Designing a minibinder for a Sporosarcina transcriptional regulator

The target is a transcriptional regulator from Sporosarcina.

Target sequence: MQTSTIEDTFEQIYIQLVKFSEKIQVIQNLSYRITGKLQEPLPKQWTAFNHFFNSGMYYHYRCQGYVECLLVTDAYSSDSINIWINELVYPAAENFTQAMMYFEQIESTADIIKLQEFATVKQQMKEFQQIAMLIIQYANQLNTTTPPFKM

Starting minibinder sequence: RRKELREAILLGRLNMMIFLVKQTLGLSSKDAVEFDDLVEESKEEIAFEKAMEKYLESDDDDDEEELEKVFEKLLKAIVKIGKKVKKKSKKKKK

Folding the sequences together gives this model.
């Protein structure tokens, strides 16, 4: 049995990053629809969720672009891989973890939980988390310089 | 297989362009939803989906070239749609 090359590994990582992007866009669209239906001032937990989710999105798209560059240039040095992990993957994971924390704190009596879009976001979060964990597992396996990210 | 990776690269670039247009133009929540709907309904998006399906089933270099042409048109359409949504929003504020 042949072992995977580093190229094969990053090809699989890129496929997962794109699946993650699709899920991120679905959640962002639903979040915008929810925000448009809420009366101001918005719940604090909803505002915090969106802040950290948007920050995670920013790091994620940089993650995706960085891996595309690795695939195109064939530049799989330990340094470039650890930059990707420590400056992009882990910061994205930290922001998405914070977003999830605030999402879970939304009060049961708030108007937001009555919206159908909110129920749909909760459902989408399950697959979002599964893909995030897979990407983090790849990063943890490749990490040679820092403690692995704890989910 | 190279075709699966090519598909992922084009979808990744598409997703990034959609994100960048929303961020660069500073679309409001309402405008971003309208933008998403217009992109999804566009003939350029529909053509891209069809060209991708054909590319994935074919070994013909002409199908890959057509996919690239259709993809370029979709990216240009996304930018134009974003600008149109933003311009419409400015007229309402006057």
């Amino acid at each position: 049995m042949q072992t995977s090359t580093i190229e094969d590994t990053f090809e699989q990582i890129y496929i997962q990053l794109v699946k993650f992007s699709e899920k991120i866009q679905v959640i962002q669209n639903l979040s915008y629809r929810i925000t448009g239906k809420l009366q101001e001032p918005l719940p604090k937990q909803w505002t915090a969720f969106n802040h950290f989710f948007n920050s995670g999105m920013y790091y994620h798209y940089r993650c995706q672009g960085y891996v595309e560059c690795l695939l195109v240039t064939d530049a799989y040095s330990s340094d470039s891989i650890n930059i990707w992990i420590n400056e992009l993957v882990y910061p994205a994971a930290e922001n998405f973890t914070q977003a999830m924390m605030y999402f879970e704190q939304i009060e049961s009596t708030a108007d937001i939980i009555k919206l159908q879009e909110f129920a749909t976001v909760k459902q989408q979060m399950k697959e979002f988390q599964q893909i995030a964990m897979l990407i983090i597992q790849y990063a943890n396996q490749l990490n040679t310089t820092t403690p692995p990210f704890k989910m | 297989r190279r075709k699966e990776l090519r598909e992922a690269i084009l979808l990744g670039r598409l997703n990034m362009m959609i994100f960048l247009v929303k961020q660069t133009l500073g679309l409001s929540s309402k405008d971003a939803v309208e933008f998403d709907d217009l992109v999804e309904e566009s003939k350029e998006e529909i053509a891209f989906e069809k060209a991708m399906e054909k590319y994935l089933e074919s070994d013909d270099d002409d199908d890959e070239e057509e996919l690239e042409k259709v993809f370029e048109k979709l990216l240009k359409a996304i930018v134009k749609i974003g600008k149109k949504v933003k311009k419409k929003s400015k007229k309402k504020k006057k």

All structures and binding effects described here are predicted by computation rather than measured in a laboratory.

1. The mutation G12H, in the binder's first helix, is predicted to diminish binding sharply relative to the starting design, which serves as the initial reference. Binder Gly12 forms a hydrogen bond to target Gln64 through its backbone, whereas the histidine variant cannot be placed reliably on the target. Glycine lets a helix approach its partner closely, so a plausible explanation is that an imidazole ring has no room here. The mutation is dropped.

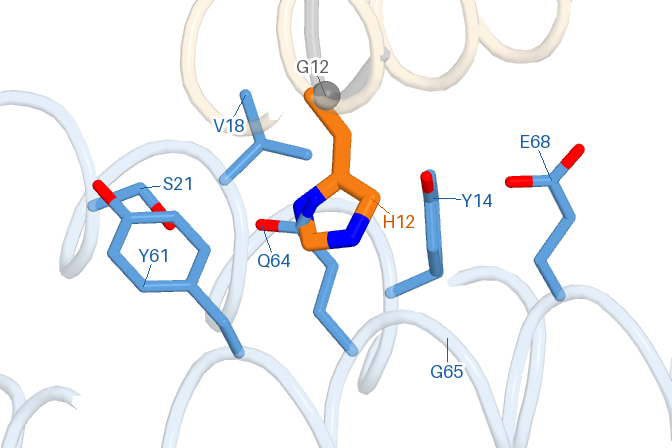
G12H, overlaid on the reference pose near target Tyr14, Val18, Tyr61 and Gln64, with the old residue in gray, the new one in orange and target residues in blue. Throughout, dashed lines are the polar contacts of just the one model drawn; the text counts only contacts that most of the models share.

2. With L5Q, near the start of the same helix, predicted affinity decreases greatly. Binder Leu5 rests against target Glu11 in the reference, but no dependable complex emerges with glutamine. Leucine may cover the nonpolar stem of the glutamate, a role in which a polar amide would be costlier to bury, although this modest contact hardly explains so large a loss. Leu5 stays.

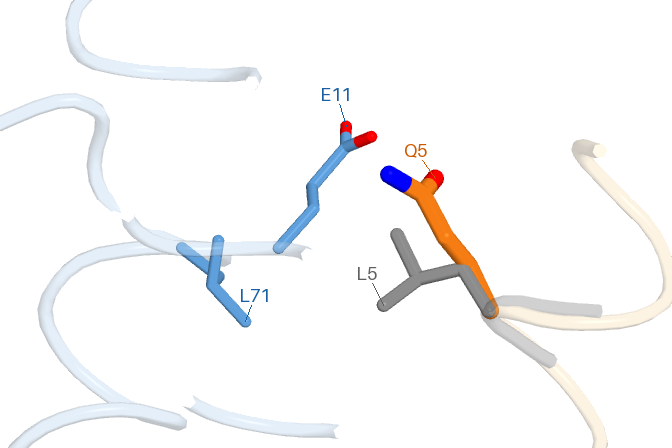
L5Q, overlaid on the reference pose beside target Glu11 and Leu71.

3. The variant combining F19M in the first helix with V33L in the second is expected to be a weaker binder. Binder Phe19 lies against target Met57 and Tyr61, while methionine keeps only the Tyr61 contact. Binder Leu33 preserves valine's contacts with target Tyr32 and Arg33 and also reaches Asn29. Losing the aromatic ring is a possible cause, but this variant alone cannot separate the mutations. Neither is kept.

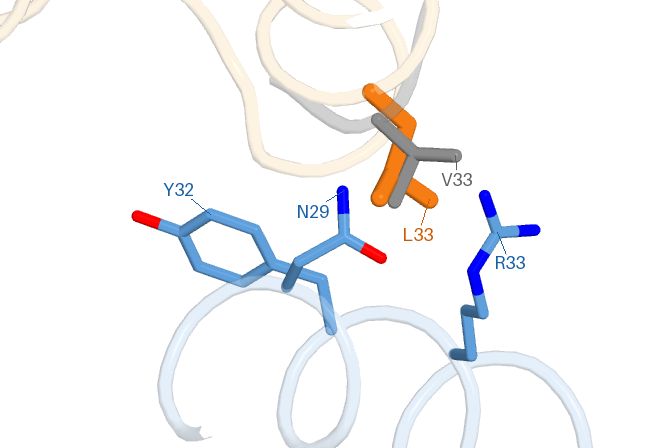
The V33L mutation with target Asn29, Tyr32 and Arg33.

4. R13Y, in the first helix, causes the modelled interface to deteriorate severely. Binder Arg13 lies alongside target Glu68 and forms a salt bridge with it. With tyrosine, the binder's position on the target becomes uncertain. A neutral, rigid ring offers neither the charge nor the flexible reach of arginine, and either could matter beside this carboxylate. The reference retains Arg13.

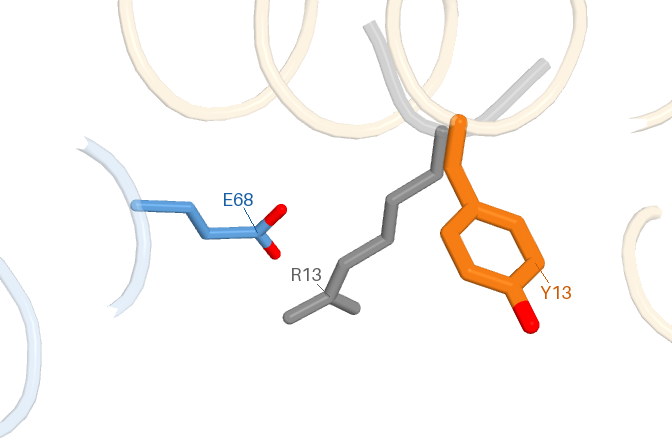
R13Y and target Glu68.

5. When F19M is made alone, predicted binding is reduced. As in variant 3, binder Met19 touches target Tyr61 but loses Met57, so this mutation is enough to cause a loss without V33L. Methionine is still hydrophobic, which suggests that this patch favors the broad, flat face of a ring over a thin, flexible chain. The variant is set aside.

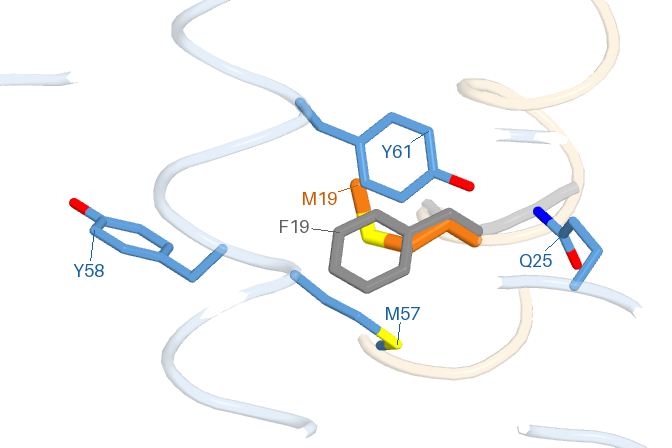
F19M among target Gln25, Met57, Tyr58 and Tyr61.

6. Pairing A8W in the first helix with V33D in the second gives what is expected to be a far weaker binder. In the reference, binder Ala8 sits against target Tyr14 and Ile15, and binder Val33 against target Tyr32 and Arg33. The variant has no well-defined binding arrangement. Tryptophan may be too bulky for alanine's place, and aspartate may cover the target's Tyr32 poorly despite the positive charge nearby. Either or both could be responsible, and both are discarded.

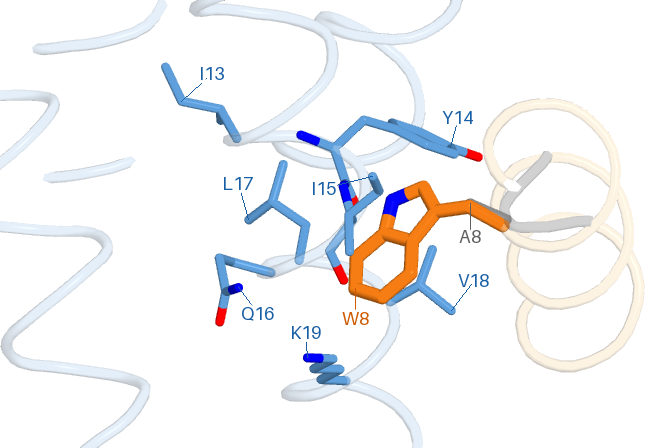
A8W, overlaid on the reference pose along the target segment from Ile13 to Lys19.

7. Predicted affinity decreases steeply with I9F, another first-helix mutation. Binder Ile9 contacts target Tyr14, but the phenylalanine variant yields no trustworthy placement. Aromatic rings often associate favorably, provided the backbone presents them at a suitable distance and angle. Here the longer, rigid side chain probably fits less well than branched isoleucine, which is retained.

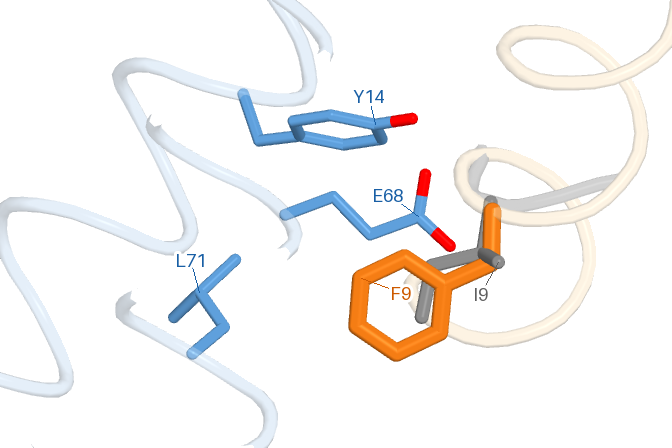
I9F with target Tyr14, Glu68 and Leu71.

8. D36F, in the second helix, is predicted to boost binding. Binder Asp36 makes a hydrogen bond to target Asn29, and phenylalanine instead lays its ring against that residue. A surface hydrogen bond can be worth little because water competes for both partners, so the gain may come from covering more of the target without having to strip water from a carboxylate. This variant becomes the reference.

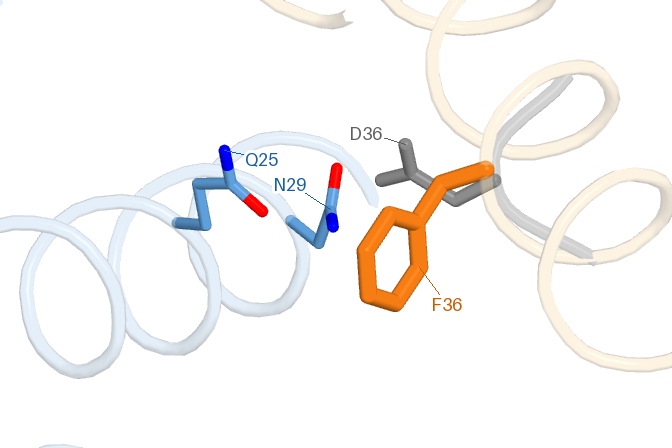
D36F beside target Gln25 and Asn29.

9. Adding M16R in the first helix increases predicted affinity. Binder Met16 simply leans on target Tyr61. Arginine hydrogen-bonds to target Tyr14 and Gln64, runs along Gln64 and Gly65, and forms a salt bridge with Glu68. Elsewhere, binder Phe36 gains contact with target Gln28, while binder Gly12 loses its backbone bond to target Gln64 and binder Asn15 its packing against target Gln25. The long side chain and charged tip of arginine appear to engage polar groups that methionine leaves unused, outweighing those losses. The reference now carries D36F and M16R.

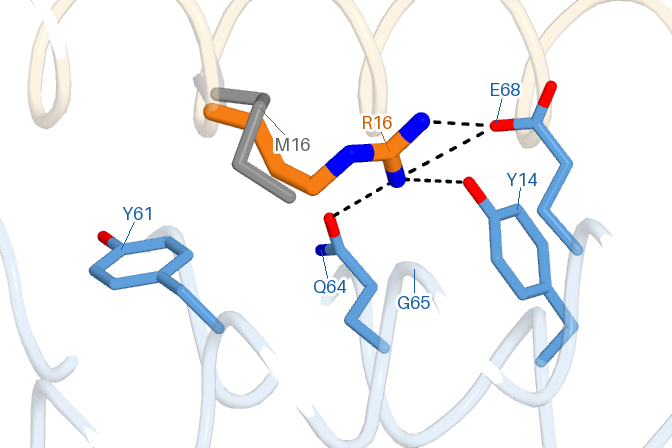
M16R with target Tyr14, Tyr61, Gln64, Gly65 and Glu68.

10. Together, the first-helix mutations A8Q and I18Q reduce predicted binding. Binder Gln8 keeps alanine's contact with target Tyr14 but exchanges Ile15 for Val18, and binder residue 18 only grazes target Gln25 in either form. Binder Ile9, Arg16 and Phe19 gain contacts with target Glu68, Tyr61 and Tyr58, respectively. However, binder Lys22 and Phe36 lose their packing against target Gln28, and Phe36 also leaves target Tyr32. A larger residue at position 8 may shift the binder, though neither mutation is tested alone. Neither is carried forward.

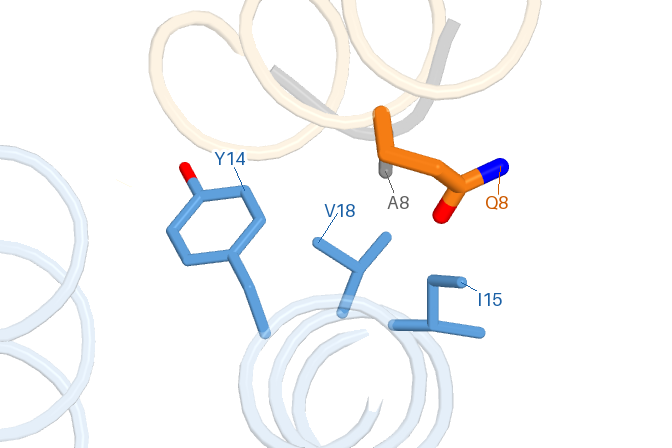
The A8Q mutation with target Tyr14, Ile15 and Val18.

11. The modelled interface deteriorates drastically with F19K. Where binder Phe19 covers target Met57 and Tyr61, lysine introduces a flexible, charged chain, and the complex can no longer be modelled with confidence. Read alongside F19M, this suggests that removing the ring is costly and that putting a charge against this largely nonpolar patch is costlier still. The reference is unchanged.

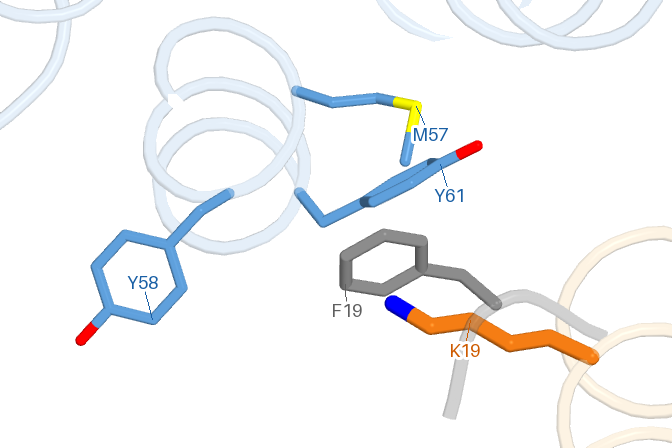
F19K near target Met57, Tyr58 and Tyr61.

12. The variant with N15Q and F19Y, one turn apart on the first helix, is expected to be a stronger binder. Binder Asn15 touches target Ser21. Glutamine, longer by a methylene group, nestles against target Val18 and Ser21 and hydrogen-bonds to the Val18 backbone, Ser21 and Gln64. Binder Tyr19 preserves the ring's contacts with target Met57 and Tyr61. In addition, binder Arg16 gains contact with target Tyr61, and binder Lys22 moves from target Gln28 to Tyr32. The glutamine's hydrogen bonds offer a plausible explanation, but its contribution cannot be separated from that of the tyrosine. Both mutations join the reference.

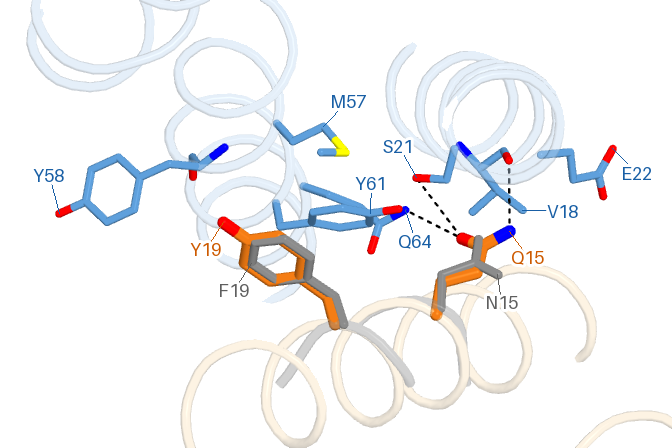
N15Q and F19Y with target Val18, Ser21, Met57, Tyr61 and Gln64.

13. Predicted binding is reduced when Q15H and R16L are introduced together. Binder His15 contacts target Ser21, Glu22 and Gln25 and hydrogen-bonds to Gln25, giving up glutamine's bonds to Val18, Ser21 and Gln64. Binder Leu16 touches only target Tyr61, without arginine's hydrogen bonds or salt bridge. Binder Ala8 regains target Ile15 and binder Gly12 its bond to target Gln64, but binder Leu11, Arg13 and Phe36 lose packing against target Val18, Glu68 and Gln28, respectively. The gains apparently do not replace the polar network around target Gln64, although each mutation's share is unknown. Both are dropped.

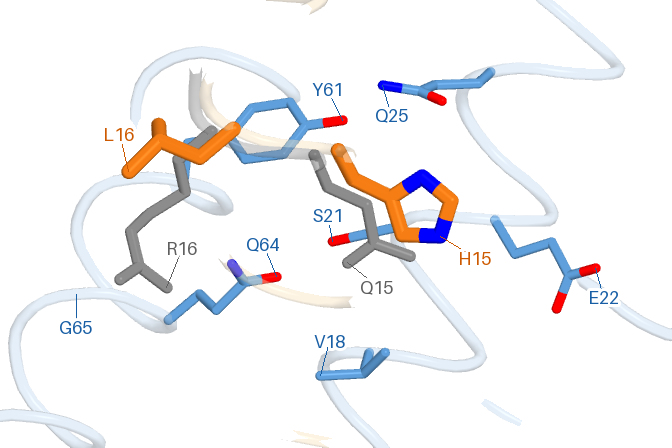
Q15H and R16L with target Ser21, Glu22, Gln25, Tyr61 and Gln64.

14. R13K leaves predicted binding essentially unchanged. Binder Lys13 reproduces both the close contact and the salt bridge that arginine makes with target Glu68. Set against the large predicted loss with tyrosine, this implies that a flexible, positively charged side chain matters more here than the particular shape of its tip. With no clear gain, the reference keeps Arg13.

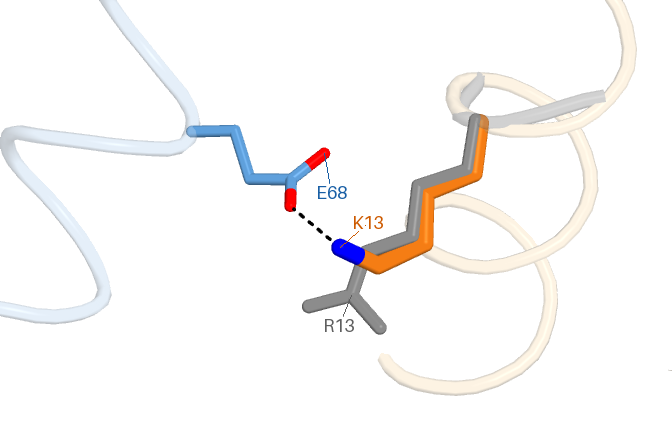
R13K and target Glu68.

15. The combination of Q15M and R16Y is predicted to diminish binding. Binder Met15 spreads over target Val18, Ser21, Glu22 and Gln25, with a backbone hydrogen bond to Gln25, but lacks glutamine's side-chain bonds. Binder Tyr16 meets only target Tyr61. Binder Ala8 and Gly12 again recover their links to target Ile15 and Gln64, while binder Leu11 and Phe36 lose target Val18 and Gln28. The resemblance to variant 13 suggests that packing at this pair of positions is a poor substitute for well-matched polar groups. Neither mutation is adopted.

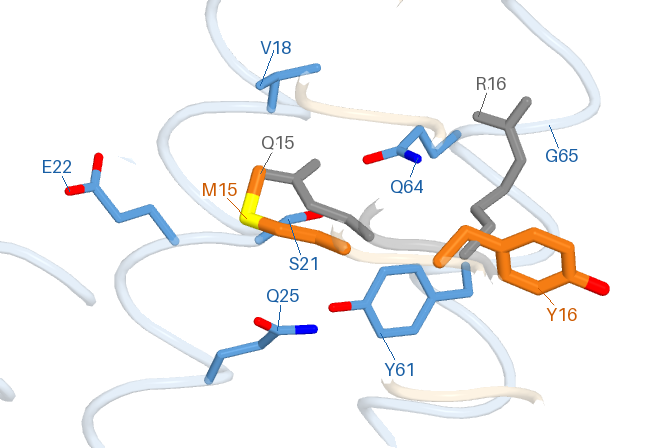
Q15M and R16Y with target Val18, Ser21, Glu22, Gln25, Tyr61 and Gln64.

16. With I18K in the first helix and I46K in the third, predicted affinity stays about the same. Neither binder position makes a persistent contact with the target before or after mutation, which probably explains why the added charges are tolerated. Binder Ala8 gains contact with target Ile15 and binder Phe36 loses target Gln28 and Tyr32, with no evident net effect. The reference remains as it is.

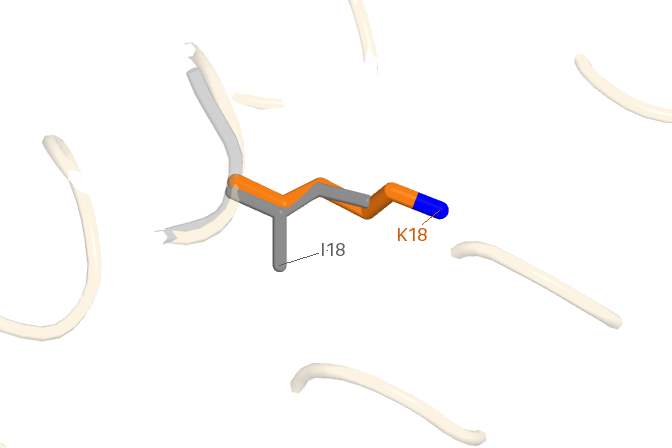
The I18K mutation, with no target residue near enough to be shown.

The best design overall is variant 12, which carries N15Q, M16R, F19Y and D36F and is expected to be a much stronger binder than the starting design.

Final minibinder sequence: RRKELREAILLGRLQRMIYLVKQTLGLSSKDAVEFFDLVEESKEEIAFEKAMEKYLESDDDDDEEELEKVFEKLLKAIVKIGKKVKKKSKKKKK

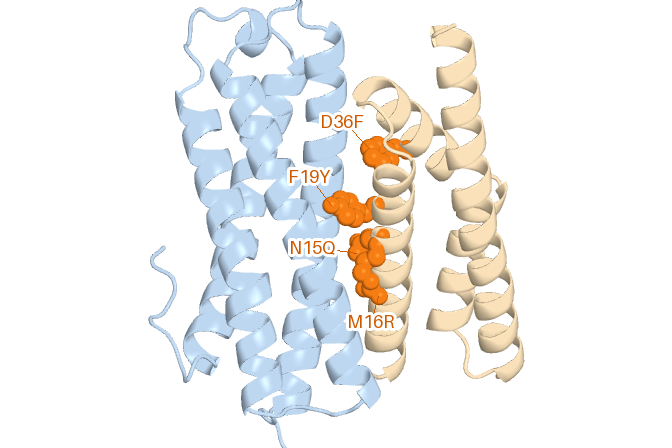
The whole final complex, with the target in pale blue, the binder in pale orange and the side chains that differ from the starting design as orange spheres.

For this target, the predictions favor a binder whose first helix presents a polar, positively charged center flanked by closely fitting nonpolar groups. Binder position 13 calls for arginine or lysine opposite target Glu68, and position 16 for an arginine that links target Tyr14, Gln64 and Glu68. Glutamine at binder position 15, favored in combination with Tyr19, extends this network to target Val18 and Ser21. Binder position 19 is best served by an aromatic ring over target Met57 and Tyr61. On the second helix, phenylalanine is preferred to aspartate at position 36, where it lies across target Gln25, Gln28, Asn29 and Tyr32. Nearby, binder Lys22, Ser29, Ala32 and Val33 gather around target Tyr32 and binder Asp37 pairs with target Arg33, although their individual contributions are untested.

The predictions also favor keeping binder Leu5, Ile9 and Gly12 and, on the weaker evidence of paired mutations, a small residue at position 8. They argue against added bulk at positions 9 and 12, a polar replacement at 5, loss of the positive charge at 13 or 16, and a flexible or charged chain in place of the ring at 19.